# Side-chain replacements in a nanobody against a DUF6950 protein

A strand glutamate, paired with binder arginines, marks the site on this target, a DUF6950 domain-containing protein from Sphingomonadaceae. All structures are modelled, and all binding effects are predicted from them rather than measured.

Target sequence: MIARRPDWEVRLSAYLAERFDAIVFEWGASDCALYTADAVLAMTDADIAARFRGKYSTAAGSAKALRKYGAGTLKDTFDTLLPPKPVGYARRGDVVMHDGAVGICIGADALFMRLPEAGPGLERIPRPDWSHAWSVG

Starting nanobody: QVQLQESGGGLVQAGGSLRLSCTTSGFISGISYLSWFRQAPGEEREFVGRISFKSGSTRYADSVKGRFTISRDNAKNTFYLQMNSLKTEDTAVYYCAAEDRALARFYWGQGTQVTVSS

Predicted structure:
């Protein structure tokens, strides 16, 4: 069972603040799944993405990695990594999904990677647009 | 693949209003946001605002909040950017866009020029 550290909120806030304006989308390094997994790592010391690291560097490669090392899709893979929960019960630090990508709930919004063409940083996606959620701890 | 076409750009005096249209066609499966961006000469492309197909929620850049409004007409496959209280700083090429988060990319229109004169 993954558990949050006693100082998880300070660690999550620092992780997000450092990246809010600066993180750059890059398949296999800082894509939506790895950014999200690194936030989970910061809160829990558990690396839910360990088996995917170094295994892909393109969009097509990420799809292959999900089939080979995951459960086929990003959604089904997260179902094996963290307990699912209703979107309405997602709390700060939980993982949420929007439009096939994952991000981190911060309350009424969640923080997601900007797409490469939109420039660096994170963007807010409001709770009505989330499709799935998972508990972190 | 979705195709996007902007229209409604032109020359307008400061303080005036203009409405841009974006007509969508083709496959829009998997597209959840329709967005407006703009790019002034010598500057990077800047987010203006977006509307969610799923929830209808909108979000705007601080520089246009309160002056610009995004709406849509599903019967016409068209969404709009209503621009009020225009400033010379709003002069730019305006692009409509749809995002595909699974492929981590945008589909872009061709752009429409808006010029705000003093």
């Amino acid at each position: 069972m993954i558990a949050r550290r006693p100082d998880w909120e300070v660690r999550l806030s620092a992780y997000l603040a450092e990246r809010f304006d600066a993180i750059v989308f890059e398949w296999g390094a800082s894509d939506c799944a790895l950014y999200t997994a690194d936030a989970v790592l910061a809160m829990t010391d558990a690396d839910i993405a360990a088996r995917f690291r170094g295994k892909y560097s393109t969009a097509a490669g990420s799809a292959k990695a999900l089939r080979k090392y995951g459960a086929g899709t990003l959604k089904d893979t997260f179902d094996t990594l963290l307990p699912p929960k209703p979107v309405g019960y997602a709390r700060r630090g939980d993982v949420v999904m929007h439009d096939g990508a994952v991000g981190i709930c911060i309350g009424a919004d969640a923080l997601f990677m900007r797409l490469p063409e939109a420039g660096p940083g994170l963007e807010r996606i409001p709770r009505p647009d989330w499709s799935h959620a998972w508990s972190v701890g | 693949q979705v195709q996007l076409q902007e229209s409604g750009g032109g020359l307008v005096q400061a303080g005036g209003s203009l409405r841009l249209s974006c007509t969508t066609s083709g496959f829009i499966s998997g597209i959840s946001y329709l967005s407006w961006f703009r790019q002034a000469p010598g500057e990077e492309r800047e987010f203006v605002g977006r509307i969610s197909f799923k929830s209808g929620s909108t979000r705007y850049a601080d520089s246009v909040k309160g002056r610009f409004t995004i709406s849509r007409d599903n019967a016409k496959n068209t969404f709009y950017l209503q621009m009020n209280s225009l400033k010379t700083e709003d002069t730019a090429v305006y692009y409509c866009a749809a995002e595909d988060r699974a492929l981590a990319r945008f589909y872009w229109g061709q752009g429409t020029q808006v010029t705000v004169s003093s």

Numbering is sequential along each chain, not by an antibody scheme. The glutamate, target E123, meets binder R50 and R101. The site also offers acidic D99, E117 and D129 and nonpolar F25, W27 and L115. Each round modifies the reference, the best design so far.

Round 1. The S55T+S57R variant is set against the reference, and its predicted binding is about the same. In CDR2, R57 gains a salt bridge to target D129 and rests on P126, while T55 loses serine's hydrogen bond to D129 and its contact with P128. These effects may cancel, and neither replacement is kept.

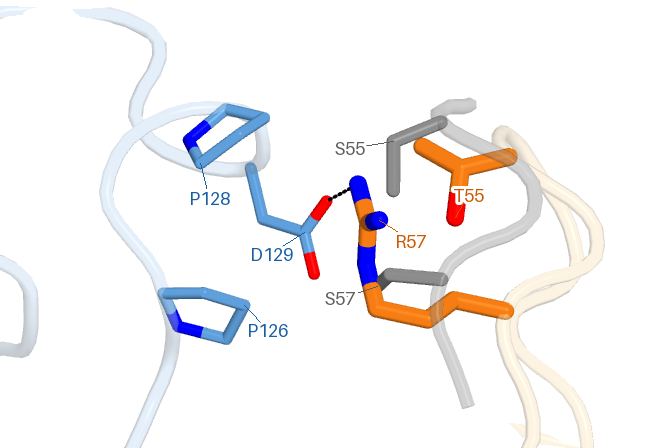
S55T+S57R beside target P126, P128 and D129, with old side chains gray, new ones orange and target residues blue. Only one of the repeated predictions is pictured each time, with dashes for its possible hydrogen bonds; the description keeps to bonds found in a majority of the models.

Round 2. When R101K+F106S is introduced, predicted binding declines sharply. In CDR3, R101 pairs with target E123 and hydrogen-bonds to the M113 backbone, while binder F106 covers target L115, E117 and A118. The variant cannot be placed reliably. Lysine may not reproduce arginine's branched hydrogen bonding, but either replacement could be responsible.

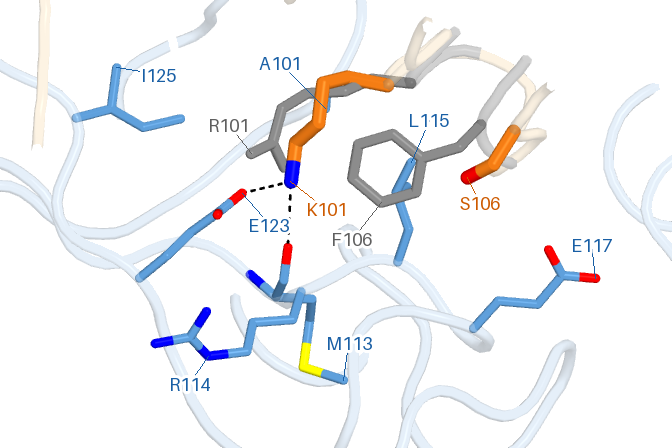
R101K+F106S near target M113, L115, E117 and E123.

Round 3. With S57T+R101Y, the binder is expected to bind less avidly. Binder S57 only grazes the target, whereas R101 lies against target H98, D99, A101 and L115. No dependable binding geometry emerges, so loss of arginine's charge is only a plausible cause.

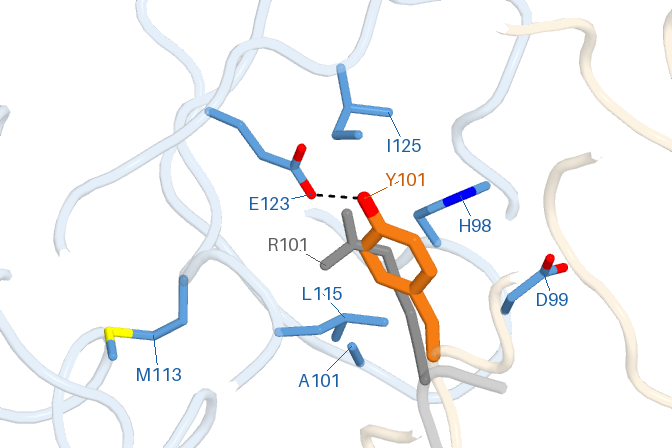
R101Y among target H98, D99, L115 and E123.

Round 4. Against the reference, A104L is predicted to make a far poorer binder. A104, in CDR3, sets its methyl group against target F25 and W27. The variant's placement is uncertain, but leucine probably needs more room than these aromatic rings allow.

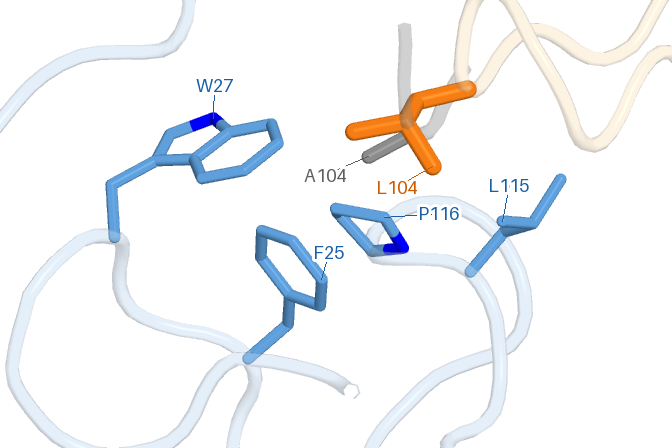
A104L beside target F25, W27, L115 and P116.

Round 5. The S57D variant is compared with the reference, and its computed binding is inferior. The original serine lies at the edge of target P126 and D129. The new contacts are unresolved, although a carboxylate here would plausibly repel D129.

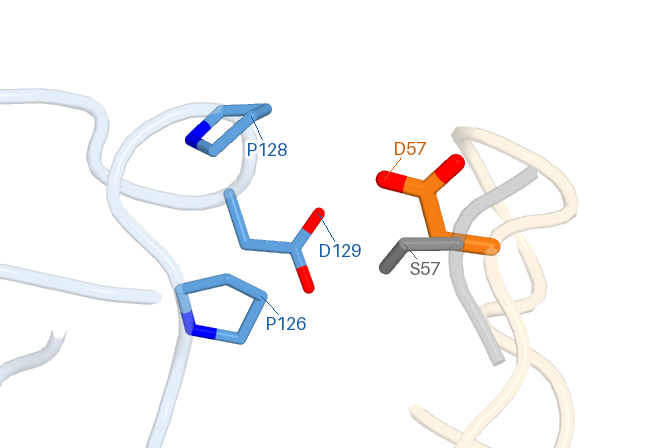
S57D near target P126, P128 and D129.

Round 6. When S29D+R101Y is introduced, modelled binding declines. S29, in CDR1, has no persistent target contact, and the variant finds no convincing fit. Both variants carrying R101Y fall behind, which implicates the lost arginine without isolating it.

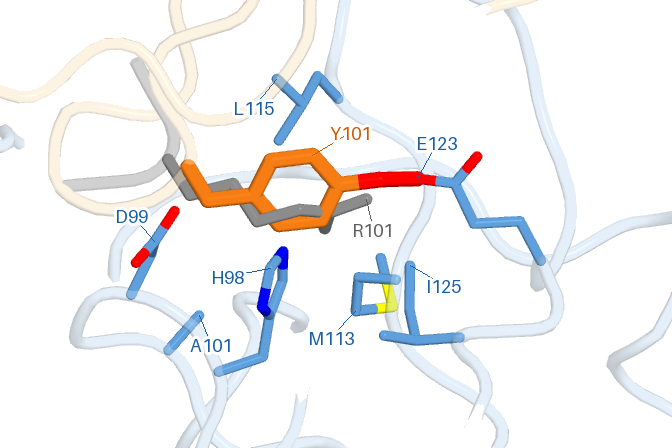
R101Y with target D99, M113, L115 and E123.

Round 7. With F106S, the binder is expected to hold the target less tightly. The replacement removes the ring lying on target L115, E117 and A118, and no trustworthy arrangement results. In this background, serine apparently cannot make up for that packing.

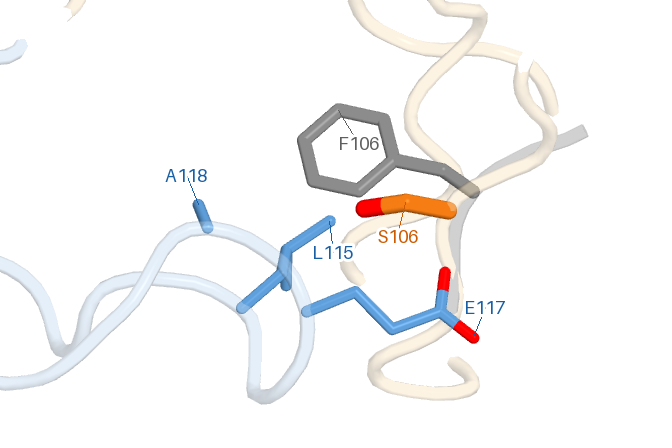
F106S beside target L115, E117 and A118.

Round 8. Against the reference, S55I+F106Y is predicted to give a much poorer binder. Isoleucine cannot keep serine's hydrogen bond to target D129, and tyrosine adds a hydroxyl to the ring beside target L115. The complex is too uncertain to show which matters more.

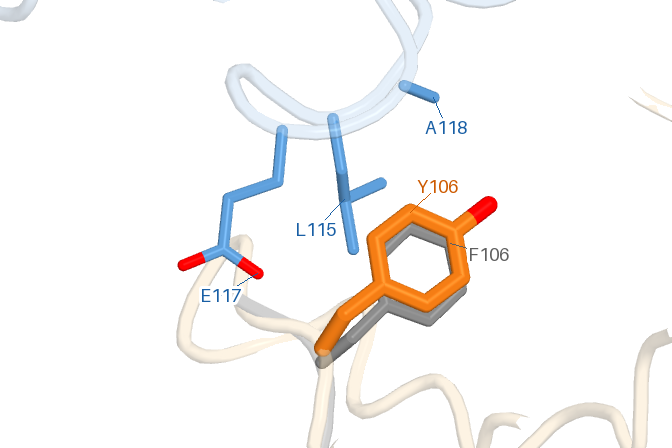
F106Y beside target L115, E117 and A118.

Round 9. The S57R variant is set against the reference, and its predicted binding is superior. Arginine reaches target P128 and forms a salt bridge with D129, the likely source of the gain. Binder K54 also pairs with target D99, and binder Y33 shifts its hydrogen bond from target D129 to H98. By comparison, S55T appears to have offset this benefit in round 1. S57R is carried forward.

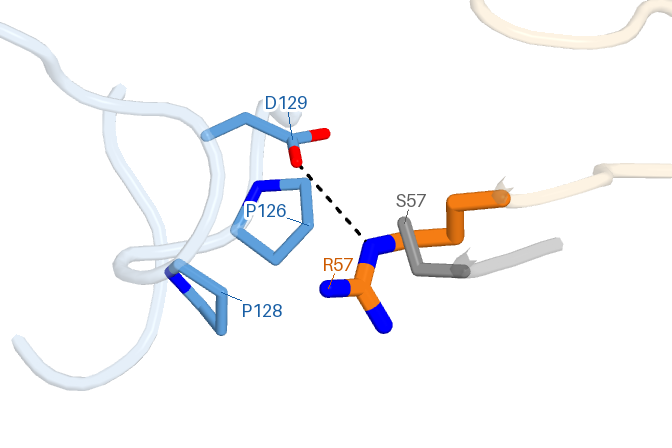
S57R near target P126, P128 and D129.

Round 10. When R59Y+A104G is introduced, predicted binding falls steeply. R59, in CDR2, only brushes target E123, while binder A104 touches target F25 and W27. Lost charge, lost methyl packing or a more flexible CDR3 could each contribute, and no reliable structure distinguishes them.

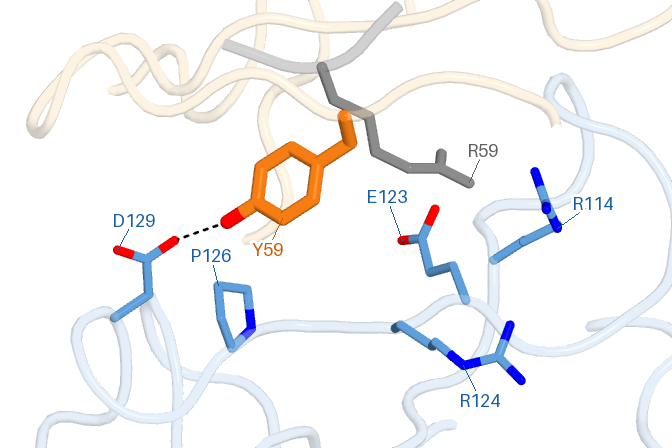
R59Y near target E123, R124 and P126.

Round 11. With S55T+F106S, the binder is expected to bind less avidly. Position 55 loses its faint contact with target D129, and binder S106 merely skims target L115 and E117. Reduced packing is a reasonable explanation, as in round 7, though threonine may share the cost.

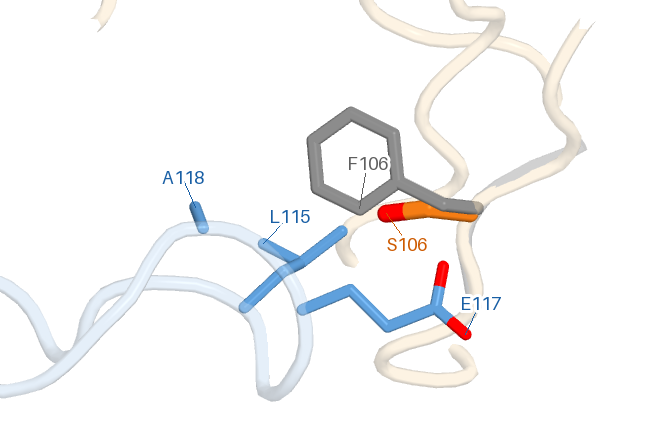
F106S with target L115, E117 and A118.

Round 12. Against the reference, E99D+L103W is predicted to yield a poorer binder. In CDR3, the shorter acid still touches target L115 and no longer crowds E123. Binder L103 hardly reaches target W27, whereas tryptophan lies against target A59 and A63. These seemingly helpful contacts do not explain the decline.

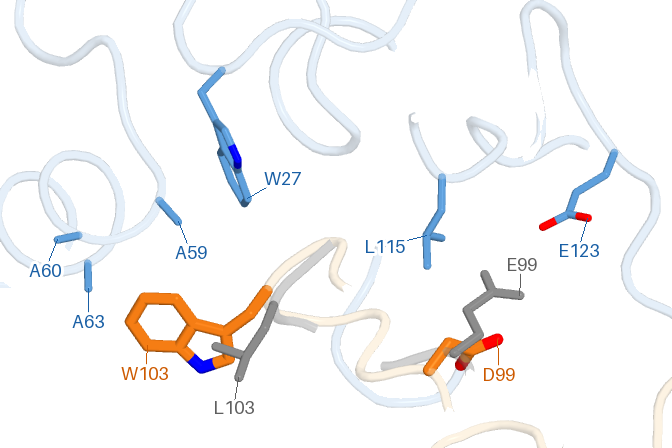
E99D+L103W with target W27, A59, A63, L115 and E123.

Round 13. The S52W variant is compared with the reference, and its computed binding is far inferior. S52, in CDR2, hydrogen-bonds to target D129 in the starting design but has no lasting contact in the reference. The variant's position is unresolved; an indole may simply be too bulky here.

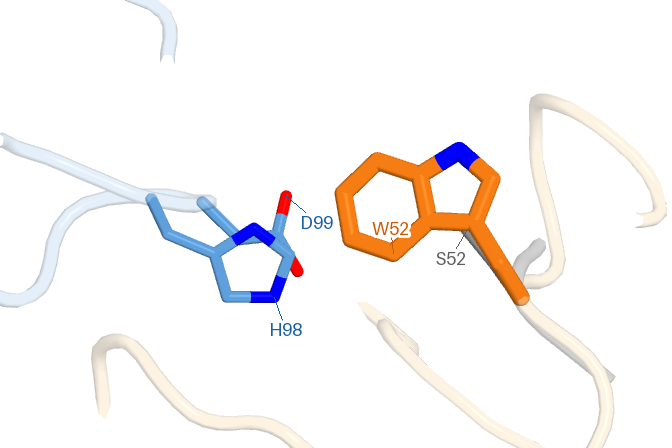
S52W near target H98 and D99.

Round 14. When R57Y+E99Q is introduced, predicted binding improves. Y57 gives up the salt bridge to target D129 and rests on P126, while binder Y33 regains its hydrogen bond to D129. Binder Q99 touches the target only lightly but removes a negative charge beside target E123. Relieved repulsion may contribute, although round 12 eases the same contact without a net gain and neither replacement is tested alone. Both are carried forward.

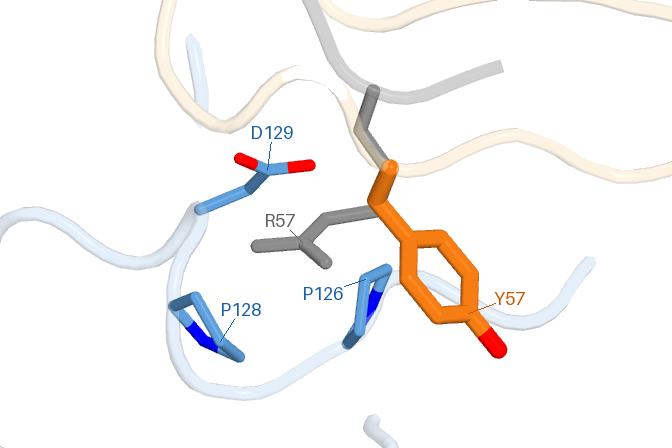
R57Y beside target P126, P128 and D129.

Round 15. With Y57R+F106S, the binder is expected to bind more avidly. R57 restores the salt bridge to target D129 while keeping contact with P126. Binder S106 hydrogen-bonds to target E117, and binder Y33 and framework F37 now lie against target L115 and E117, respectively. These contacts may compensate for the missing ring, perhaps helped by binder Q99, which is absent in rounds 7 and 11. Serine's own contribution is not isolated. Both replacements are kept.

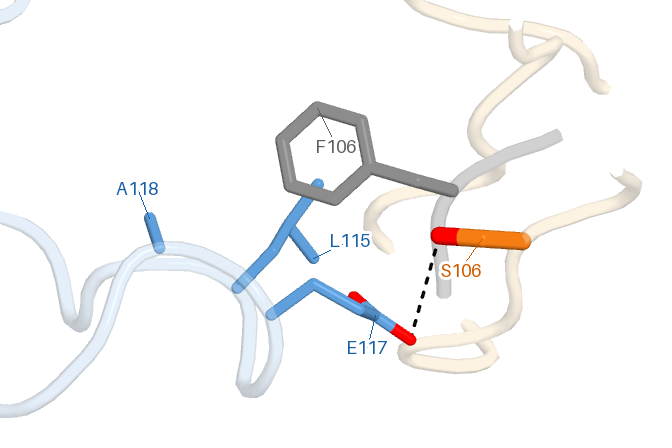
F106S near target L115, E117 and A118.

Round 16. Against the reference, R50F+S106G is predicted to make a far poorer binder. The replacements remove the CDR2 salt bridge from R50 to target E123 and the serine that hydrogen-bonds to target E117. No credible placement remains, and either loss may matter. The reference stands.

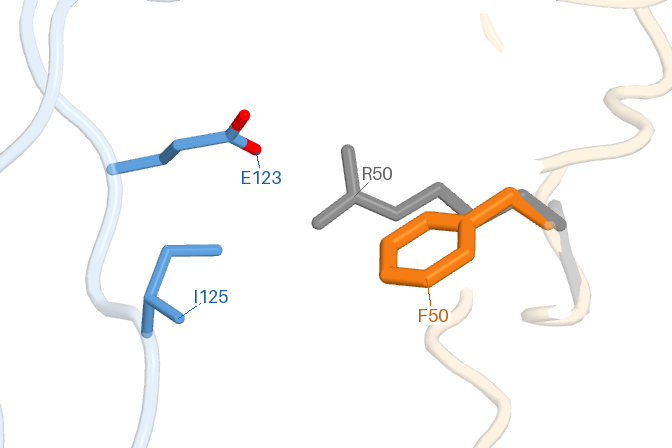
R50F, laid onto the earlier design's pose, beside target E123 and I125.

The best design comes from round 15 and carries S57R+E99Q+F106S. Its predicted binding is far better than that of the starting nanobody, and its interface is modelled with moderate confidence.

Final sequence: QVQLQESGGGLVQAGGSLRLSCTTSGFISGISYLSWFRQAPGEEREFVGRISFKSGRTRYADSVKGRFTISRDNAKNTFYLQMNSLKTEDTAVYYCAAQDRALARSYWGQGTQVTVSS

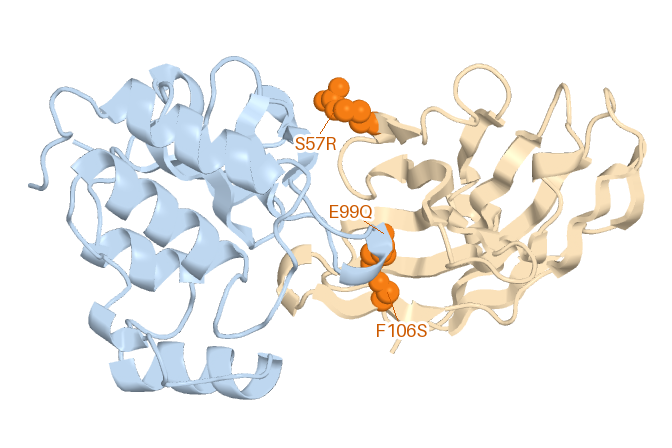
The final complex, with the target pale blue, the binder pale orange and the S57R+E99Q+F106S side chains as orange spheres.

The predictions favor a binder that meets this acidic site with positive charge: R50, R59 and R101 at target E123, K54 at target D99, and R57 at target D129. Of the retained replacements, only S57R shows a benefit alone. Neutral glutamine appears to suit binder position 99, and a small alanine suits position 104, against target F25 and W27. Position 106 prefers phenylalanine to serine in the starting background; serine succeeds only alongside R57 and Q99.

The predictions argue against an acid at binder position 57 and bulky side chains at 52 or 104. Less directly, since the evidence comes from paired replacements, they also favor leaving binder R50, S55 and R101 unchanged.